A tryptophan in a β-strand is the most distinctive residue of this site, among neighbours that are mostly leucines, alanines and other nonpolar residues. The target is a HutD family protein from Gammaproteobacteria, possibly one domain of it, and the binder is a 65-residue minibinder.

Target sequence: FNLMWKRELLQAELLHRPLVGSMFFFCEPGVAWALHLLAGQAQFGADSGLPALQAGDTAWLAAGERQRHALSGGGELLAIRVCAAGA

Starting binder: SSSVEAEVEVKEDGKYLRIRAIKRDGKYYAKIEIGDEERKFKLNLLVEINKEQFENLKRMLESVQ

Here is the predicted structure of the unmutated complex.
């Protein structure tokens, strides 16, 4: 289940995925993520500095430089990737 | 008090996206609104974020104005 919004200014892609084990999310200037956990529980790697997610929780990932965030756990995830055009 | 510090809204072909950087009572938020008429889908997320994330969000939204 993928949805995509394309414009000259801003693009967004919504991904609906089962979370099994670990997933990785890459941020950089002009690329951010909203991660919403629909079911289950998950936690970020220690270097992310983000609280664990329970069902119904959302995390926002945005960085002024390239960063990788690991999310581990089990459940159902909505991941929204947001990109600024021309980044 | 509450203020929208930056915002981008995109609407075309039955698809809708709005992202806002909101400062309220000394706290920082990202609000994401997504819609797709063809799939009959709407999603609204409001998330409290830290100041660093907020400044990065603002910069991203302002870069496309």
């Amino acid at each position: 289940f993928n949805l995509m919004w394309k414009r000259e200014l801003l693009q967004a892609e919504l991904l609906h995925r089962p979370l099994v084990g670990s997933m990785f999310f890459f941020c950089e200037p002009g690329v951010a993520w909203a991660l919403h956990l629909l079911a289950g529980q998950a936690q970020f790697g220690a270097d992310s500095g983000l609280p664990a997610l329970q069902a119904g929780d959302t995390a926002w990932l945005a960085a002024g430089e390239r960063q990788r965030h690991a999310l581990s756990g089990g459940g159902e995830l909505l991941a929204i990737r947001v990109c600024a055009a021309g980044a | 008090s509450s203020s929208v510090e930056a915002e981008v809204e995109v609407k075309e072909d039955g698809k809708y996206l709005r992202i806002r950087a909101i400062k309220r009572d000394g706290k920082y938020y990202a609000k994401i609104e997504i819609g797709d008429e063809e799939r009959k889908f709407k999603l609204n997320l409001l998330v409290e974020i830290n100041k660093e994330q907020f400044e990065n969000l603002k910069r991203m939204l302002e870069s496309v104005q």

All structures and binding changes here are computed, and none is measured. At the start, the binder's four strands and helix cover the target's Trp60, Leu10 and nearby residues. Each candidate makes replacements in the running best binder and is compared with it.

Could Asp13Glu/Leu17Met give the binder a tighter hold on the target?

Result: No, the predicted hold is looser. In the binder's second strand, Leu17 rests on target Trp5 and Ala12; methionine keeps Ala12 but trades Trp5 for Leu10. Loop position 13 makes no lasting contact with either acid. Methionine's flexibility may be a cost, but neither replacement is tested alone. The starting design stays.

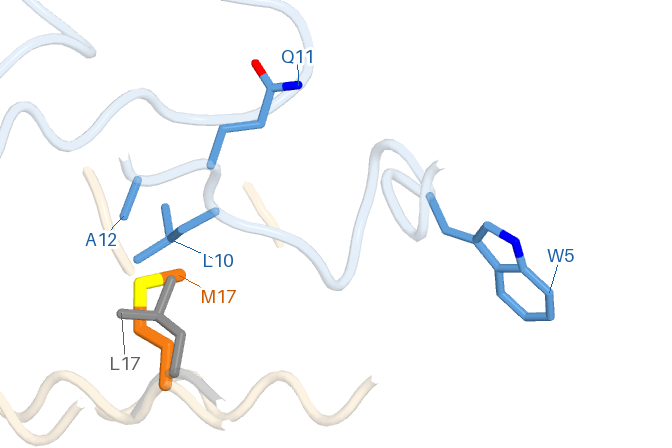
Leu17Met near target Trp5, Leu10 and Ala12, with the old side chain gray, the new one orange and target residues blue. Throughout, dashed lines are the polar contacts of just the one model drawn; only those that persist from model to model count as bonds in the text.

Is binding to the target worse or better with Val47Ala?

Result: Far better, by prediction. In the fourth strand, valine touches target Thr58, while alanine also reaches Ala59. Binder Ile19 gains target Trp60 and binder Ile32 gains Ala34, as three binder residues let go of target Trp5. This suggests that the binder reseats itself, which may matter more than alanine's size. The replacement is kept.

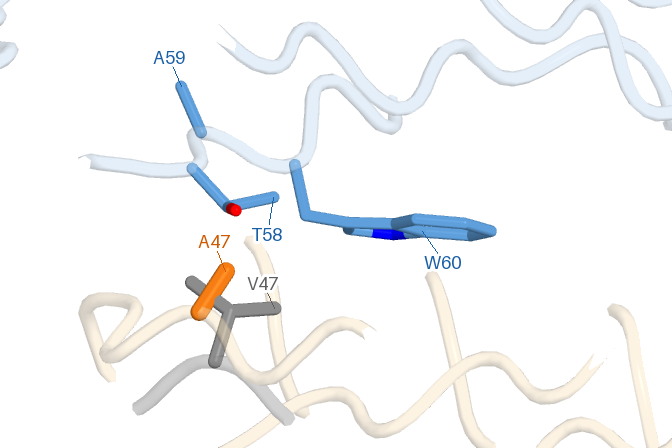
Val47Ala beside target Thr58, Ala59 and Trp60.

Is Val10Gln a neutral change as far as binding goes?

Result: No, it is predicted to be beneficial. Valine in the first strand lies against target Met4. Glutamine instead meets target Leu9 and Leu10 and hydrogen-bonds to the Leu10 backbone. Its length and polar tip plausibly suit a stretch offering both nonpolar side chains and accessible backbone. Gln10 joins the running best.

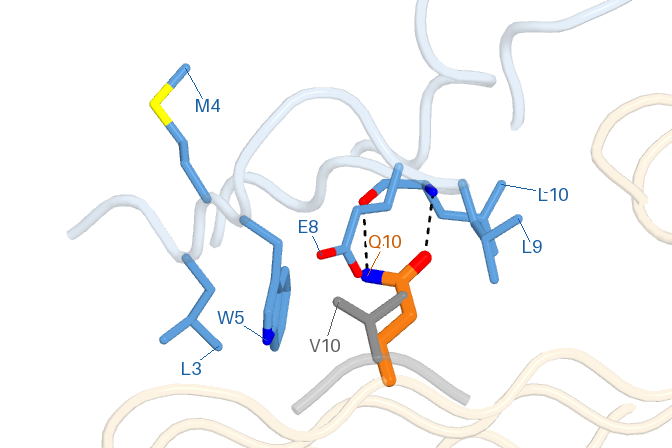
Val10Gln with target Met4, Leu9 and Leu10.

How would Gln10Gly change the interaction with the target?

Result: It is expected to weaken it. Glycine only grazes target Trp5, giving up the hydrogen bond and both leucine contacts. Binder Val8 also loses target Leu9, and binder Ile19 loses Leu10 and Trp60. The glutamine seems to steady its neighbours, and it stays.

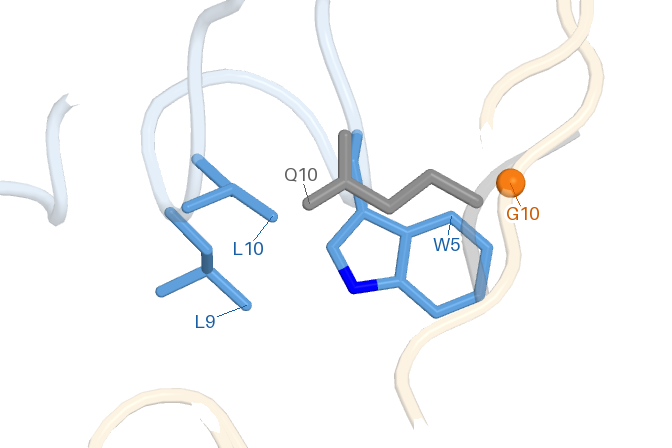
Gln10Gly near target Trp5, Leu9 and Leu10.

Could Asn56Val give the binder a tighter hold?

Result: No, the modelled hold stays similar. From the helix, Asn56 hydrogen-bonds to the backbone of target Ala62 and Gly64 and touches Ala62 and Ala63. Valine keeps only the packing. Bonds to this loop may add little, since water can supply them too. Asn56 remains.

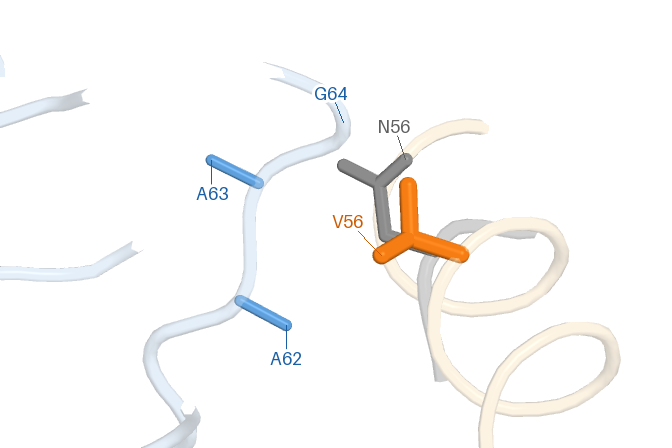
Asn56Val against target Ala62, Ala63 and Gly64.

Is binding worse or better with Gln53Tyr/Met60Val?

Result: Far worse, as computed. Both positions are in the helix. Gln53 lies against target Leu61 and Ala62, bonding to the latter's backbone, while Met60 spans target Gly30, Ala32 and Trp60. The candidate has no reliable predicted placement, so its contacts are unknown. Valine may lack methionine's reach and is less suited to a helix, but the two effects cannot be separated. Both are dropped.

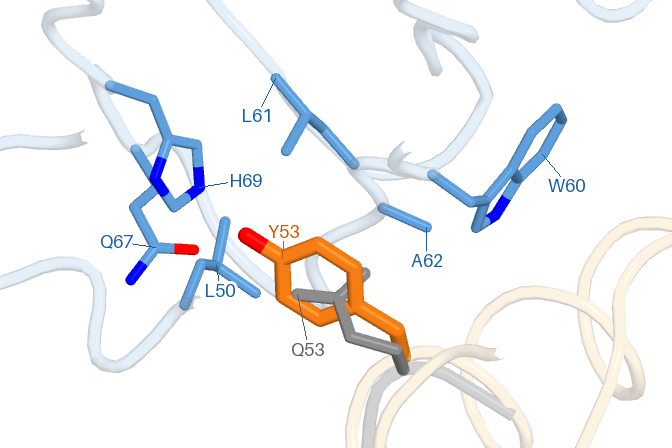
Gln53Tyr, laid onto the earlier design's pose, near target Trp60, Leu61 and Ala62.

Is Leu43Ile a neutral change for binding?

Result: Yes, it is predicted to be neutral. Either side chain in the fourth strand meets target Leu78, and binder Ile34 adds a contact with target Leu14. This nonpolar patch appears indifferent to where the side chain branches. Leu43 is retained.

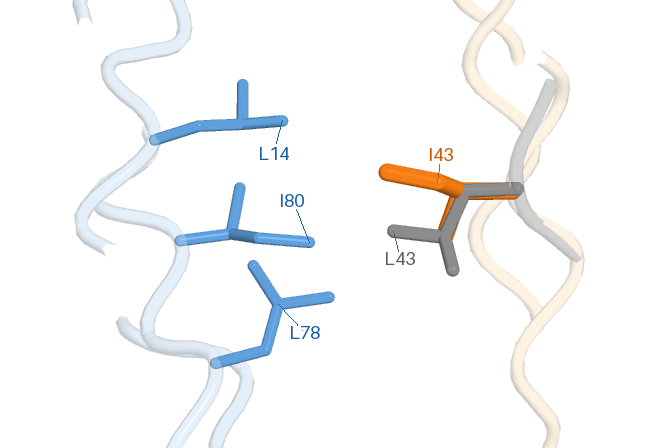
Leu43Ile near target Leu14, Leu78 and Ile80.

How would Tyr16Ile change the interaction?

Result: It likely wouldn't change the computed binding. In the running best, this second-strand tyrosine has no persistent contact with the target, and isoleucine makes none either, so the ring seems dispensable. Tyr16 stays.

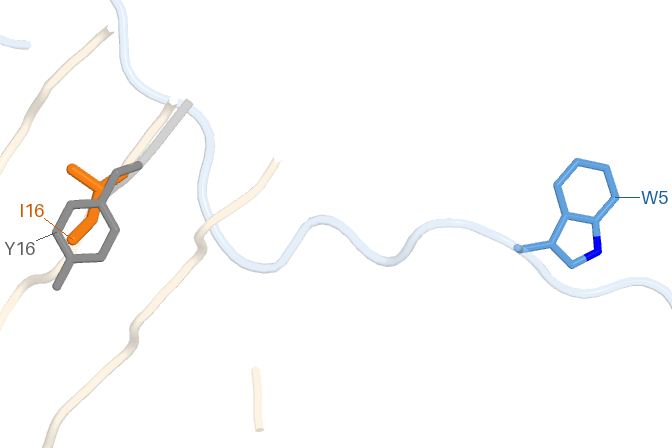
Tyr16Ile with target Trp5.

Could Leu17Tyr/Arg39Met tighten the binder's hold?

Result: No, a far looser hold is predicted. Like leucine, Tyr17 touches target Leu10 and Ala12, and it adds a hydrogen bond to the Leu10 backbone. However, binder Gln10 loses its own bond and packing there, and binder Ile19 loses Leu10 too. Loop position 39 has no regular contact before or after. The ring may displace better-placed neighbours, though the pairing leaves the cause open. Neither is kept.

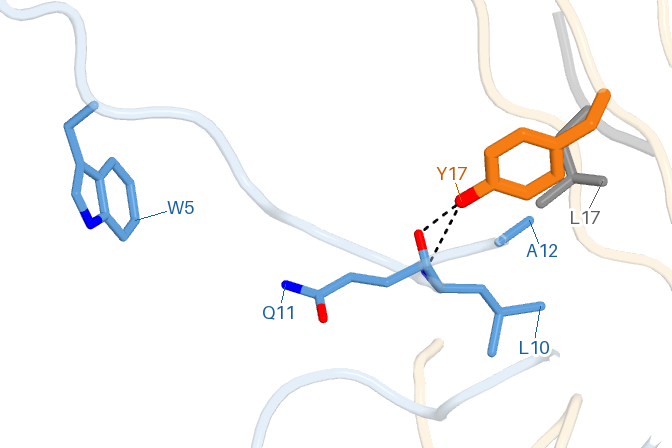
Leu17Tyr beside target Leu10, Gln11 and Ala12.

Is binding worse or better with Ala30Val/Leu57Thr?

Result: Better, in the prediction. Position 30 in the third strand and position 57 in the helix both touch target Trp60, before and after. Threonine adds a hydrogen bond to it, and binder Ala47 now reaches it too. Valine offers more nonpolar surface and threonine a partner for the ring's NH, so either or both could help. The pair is carried forward.

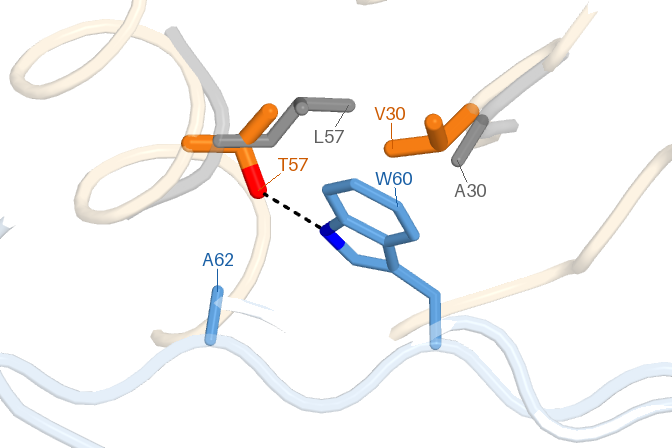
Leu57Thr and Ala30Val near target Trp60 and Ala62.

Is Ile19Tyr/Val64Asp a neutral change for binding?

Result: No, it is predicted to be detrimental. In the second strand, Tyr19 keeps target Leu10 but exchanges Trp60 for Val82. At the helix end, Asp64 keeps target Leu9 and Leu10 but loses Ala84. Binder Gln10 gives up a backbone bond to target Leu9, and binder Leu17 loses its packing, while binder Glu12 and Lys15 gain contacts. A charge against leucines or a ring disturbing the fit could each be responsible. The running best stands.

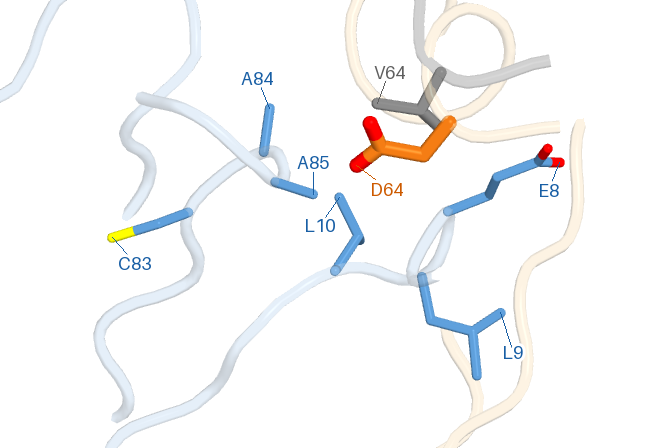
Val64Asp near target Leu9, Leu10 and Ala84.

How would Gln53Trp change the interaction?

Result: Little change is expected. Here the helix glutamine bonds to the backbone of target Trp60. Tryptophan instead spreads across target Leu50, Trp60, Leu61, Ala62, Ala63 and His69. Binder Asn56 loses its packing but gains a backbone bond to target Ala63, and binder Leu17 loses target Ala12. Gains and losses may cancel. Gln53 stays, although a large ring evidently fits.

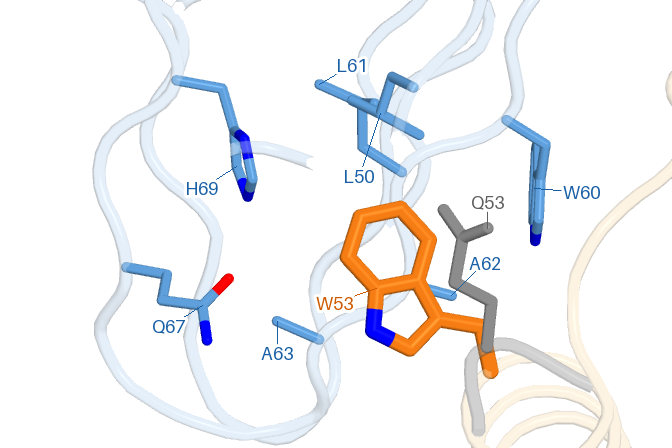
Gln53Trp with target Leu50, Trp60, Leu61, Ala62, Ala63 and His69.

Could Ile34Leu give the binder a tighter hold?

Result: No, the predicted hold is much the same. This third-strand side chain switches from target Ile80 to Leu3, apparently an even trade of one nonpolar partner for another. Ile34 is retained.

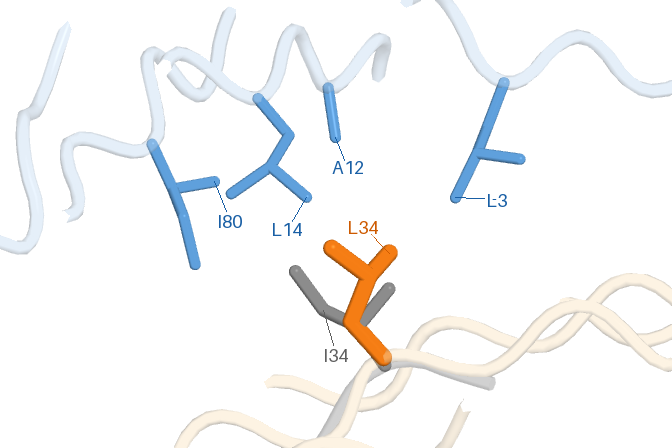
Ile34Leu near target Leu3 and Ile80.

Is binding worse or better with Glu12Leu/Ala47Ile?

Result: Neither; predicted binding is about unchanged. Leucine in the first strand replaces a like-charge approach to target Glu8 with packing on it. Ile47 keeps target Thr58 and Trp60 but loses Ala59, and binder Ile19, Ile32 and Leu45 each lose a contact. Relieved repulsion might offset poorer packing, or both effects may be small. Neither replacement is adopted.

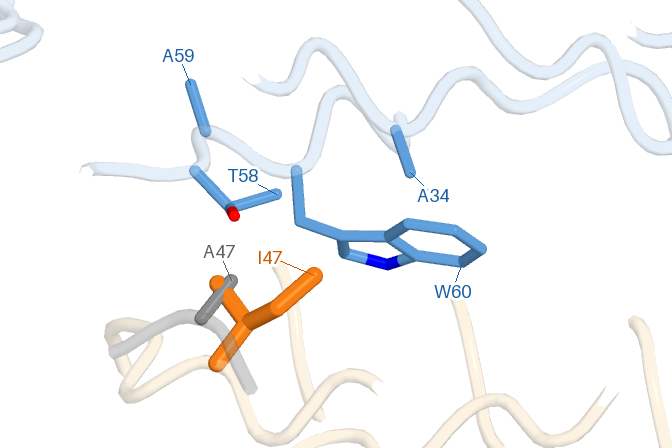
Ala47Ile beside target Thr58, Ala59 and Trp60.

Is Leu43Phe/Leu46His a neutral change for binding?

Result: Yes, neutral as modelled. In the fourth strand, phenylalanine meets target Leu78 as leucine does, and position 46 only brushes target Thr58 either way. Binder Leu17 loses target Ala12 and binder Ala47 loses Trp60, without evident cost. The Leu78 patch seems to accept varied nonpolar shapes. Both leucines stay.

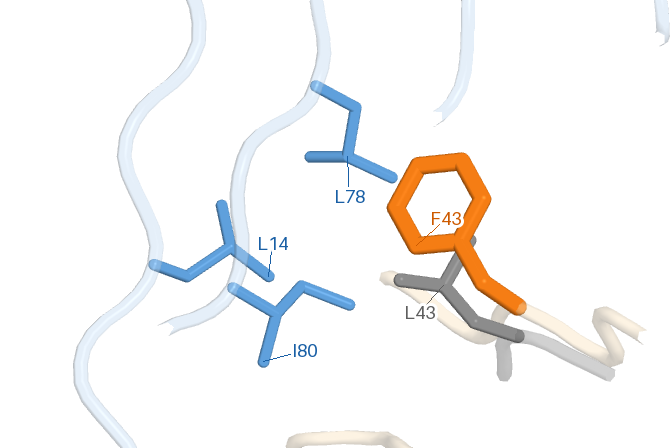
Leu43Phe near target Leu14, Leu78 and Ile80.

How would Ile32Leu change the interaction?

Result: It likely wouldn't alter predicted binding. Isoleucine in the third strand touches target Ala34 and Trp60; leucine meets Ile80 instead, and binder Glu12 picks up target Trp5. This nonpolar surface appears broad enough for either arrangement. Ile32 remains.

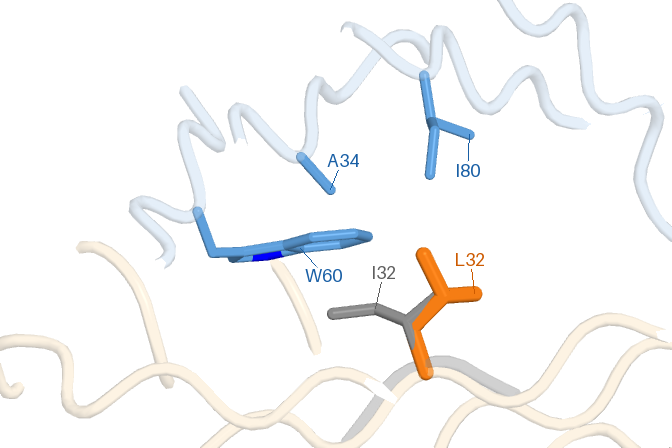
Ile32Leu among target Ala34, Trp60 and Ile80.

Could Ala47Phe tighten the binder's hold?

Result: No, the computed hold stays similar. Phenylalanine keeps target Thr58 and Trp60 but loses Ala59. Binder Ile19, Ile32 and Leu45 shed the same contacts as with Ile47, while binder Gln53 gains packing on target Trp60. Since bulk is tolerated here, size alone does not explain alanine's earlier advantage over valine. Ala47 stays.

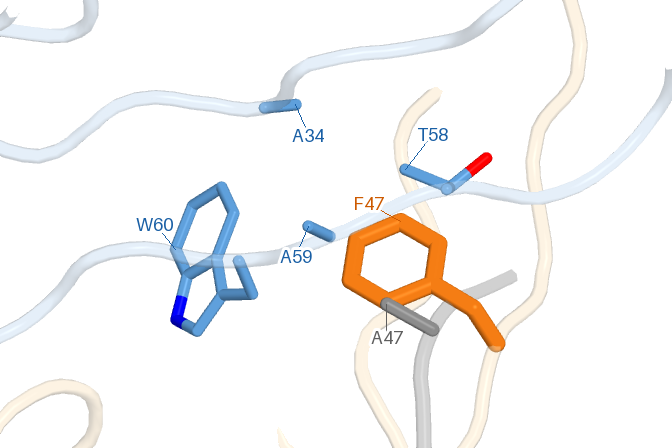
Ala47Phe beside target Thr58, Ala59 and Trp60.

The best design overall carries Val10Gln/Ala30Val/Val47Ala/Leu57Thr. It is predicted to bind far better than the start, with a confidently modelled interface.

Final binder: SSSVEAEVEQKEDGKYLRIRAIKRDGKYYVKIEIGDEERKFKLNLLAEINKEQFENTKRMLESVQ

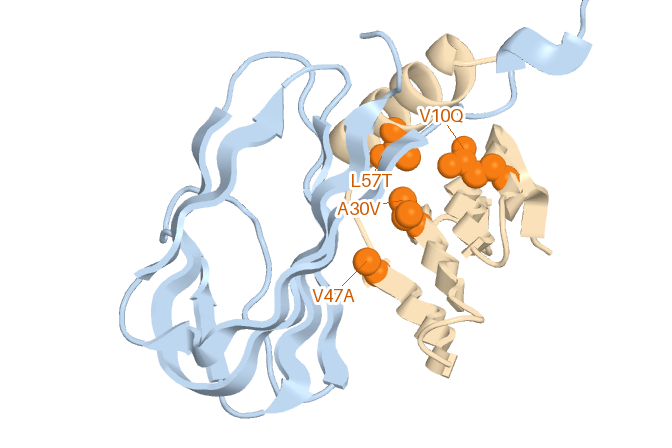
The final complex, with the target pale blue, the binder pale orange and side chains that differ from the start as orange spheres.

What does this target want from a binder?

The predictions favor a largely nonpolar face with a few well-placed hydrogen bonds. Around target Trp60, they favor packing from binder Ile19, Val30, Ile32, Ala47 and Ile49, with a bond from Thr57; Val30 and Thr57 are supported only as a pair. At target Leu9 and Leu10, they favor a long polar side chain, Gln10, that reaches the backbone, flanked by nonpolar Val8, Leu17, Ile19 and Val64. Binder Met60 covers target Gly30 and Ala32.

Binder positions 32, 34 and 43 accept other nonpolar side chains, and positions 16, 53 and 56 tolerate the single replacements tried. At 47, alanine is favored over valine, yet larger residues are tolerated in the final setting.

The predictions argue against glycine at binder position 10. They also counsel caution with methionine or tyrosine at 17, tyrosine at 19, aspartate at 64 and Gln53Tyr/Met60Val, though all of these are seen only in pairs. More contacts at one position need not improve predicted binding, especially when its neighbours lose theirs.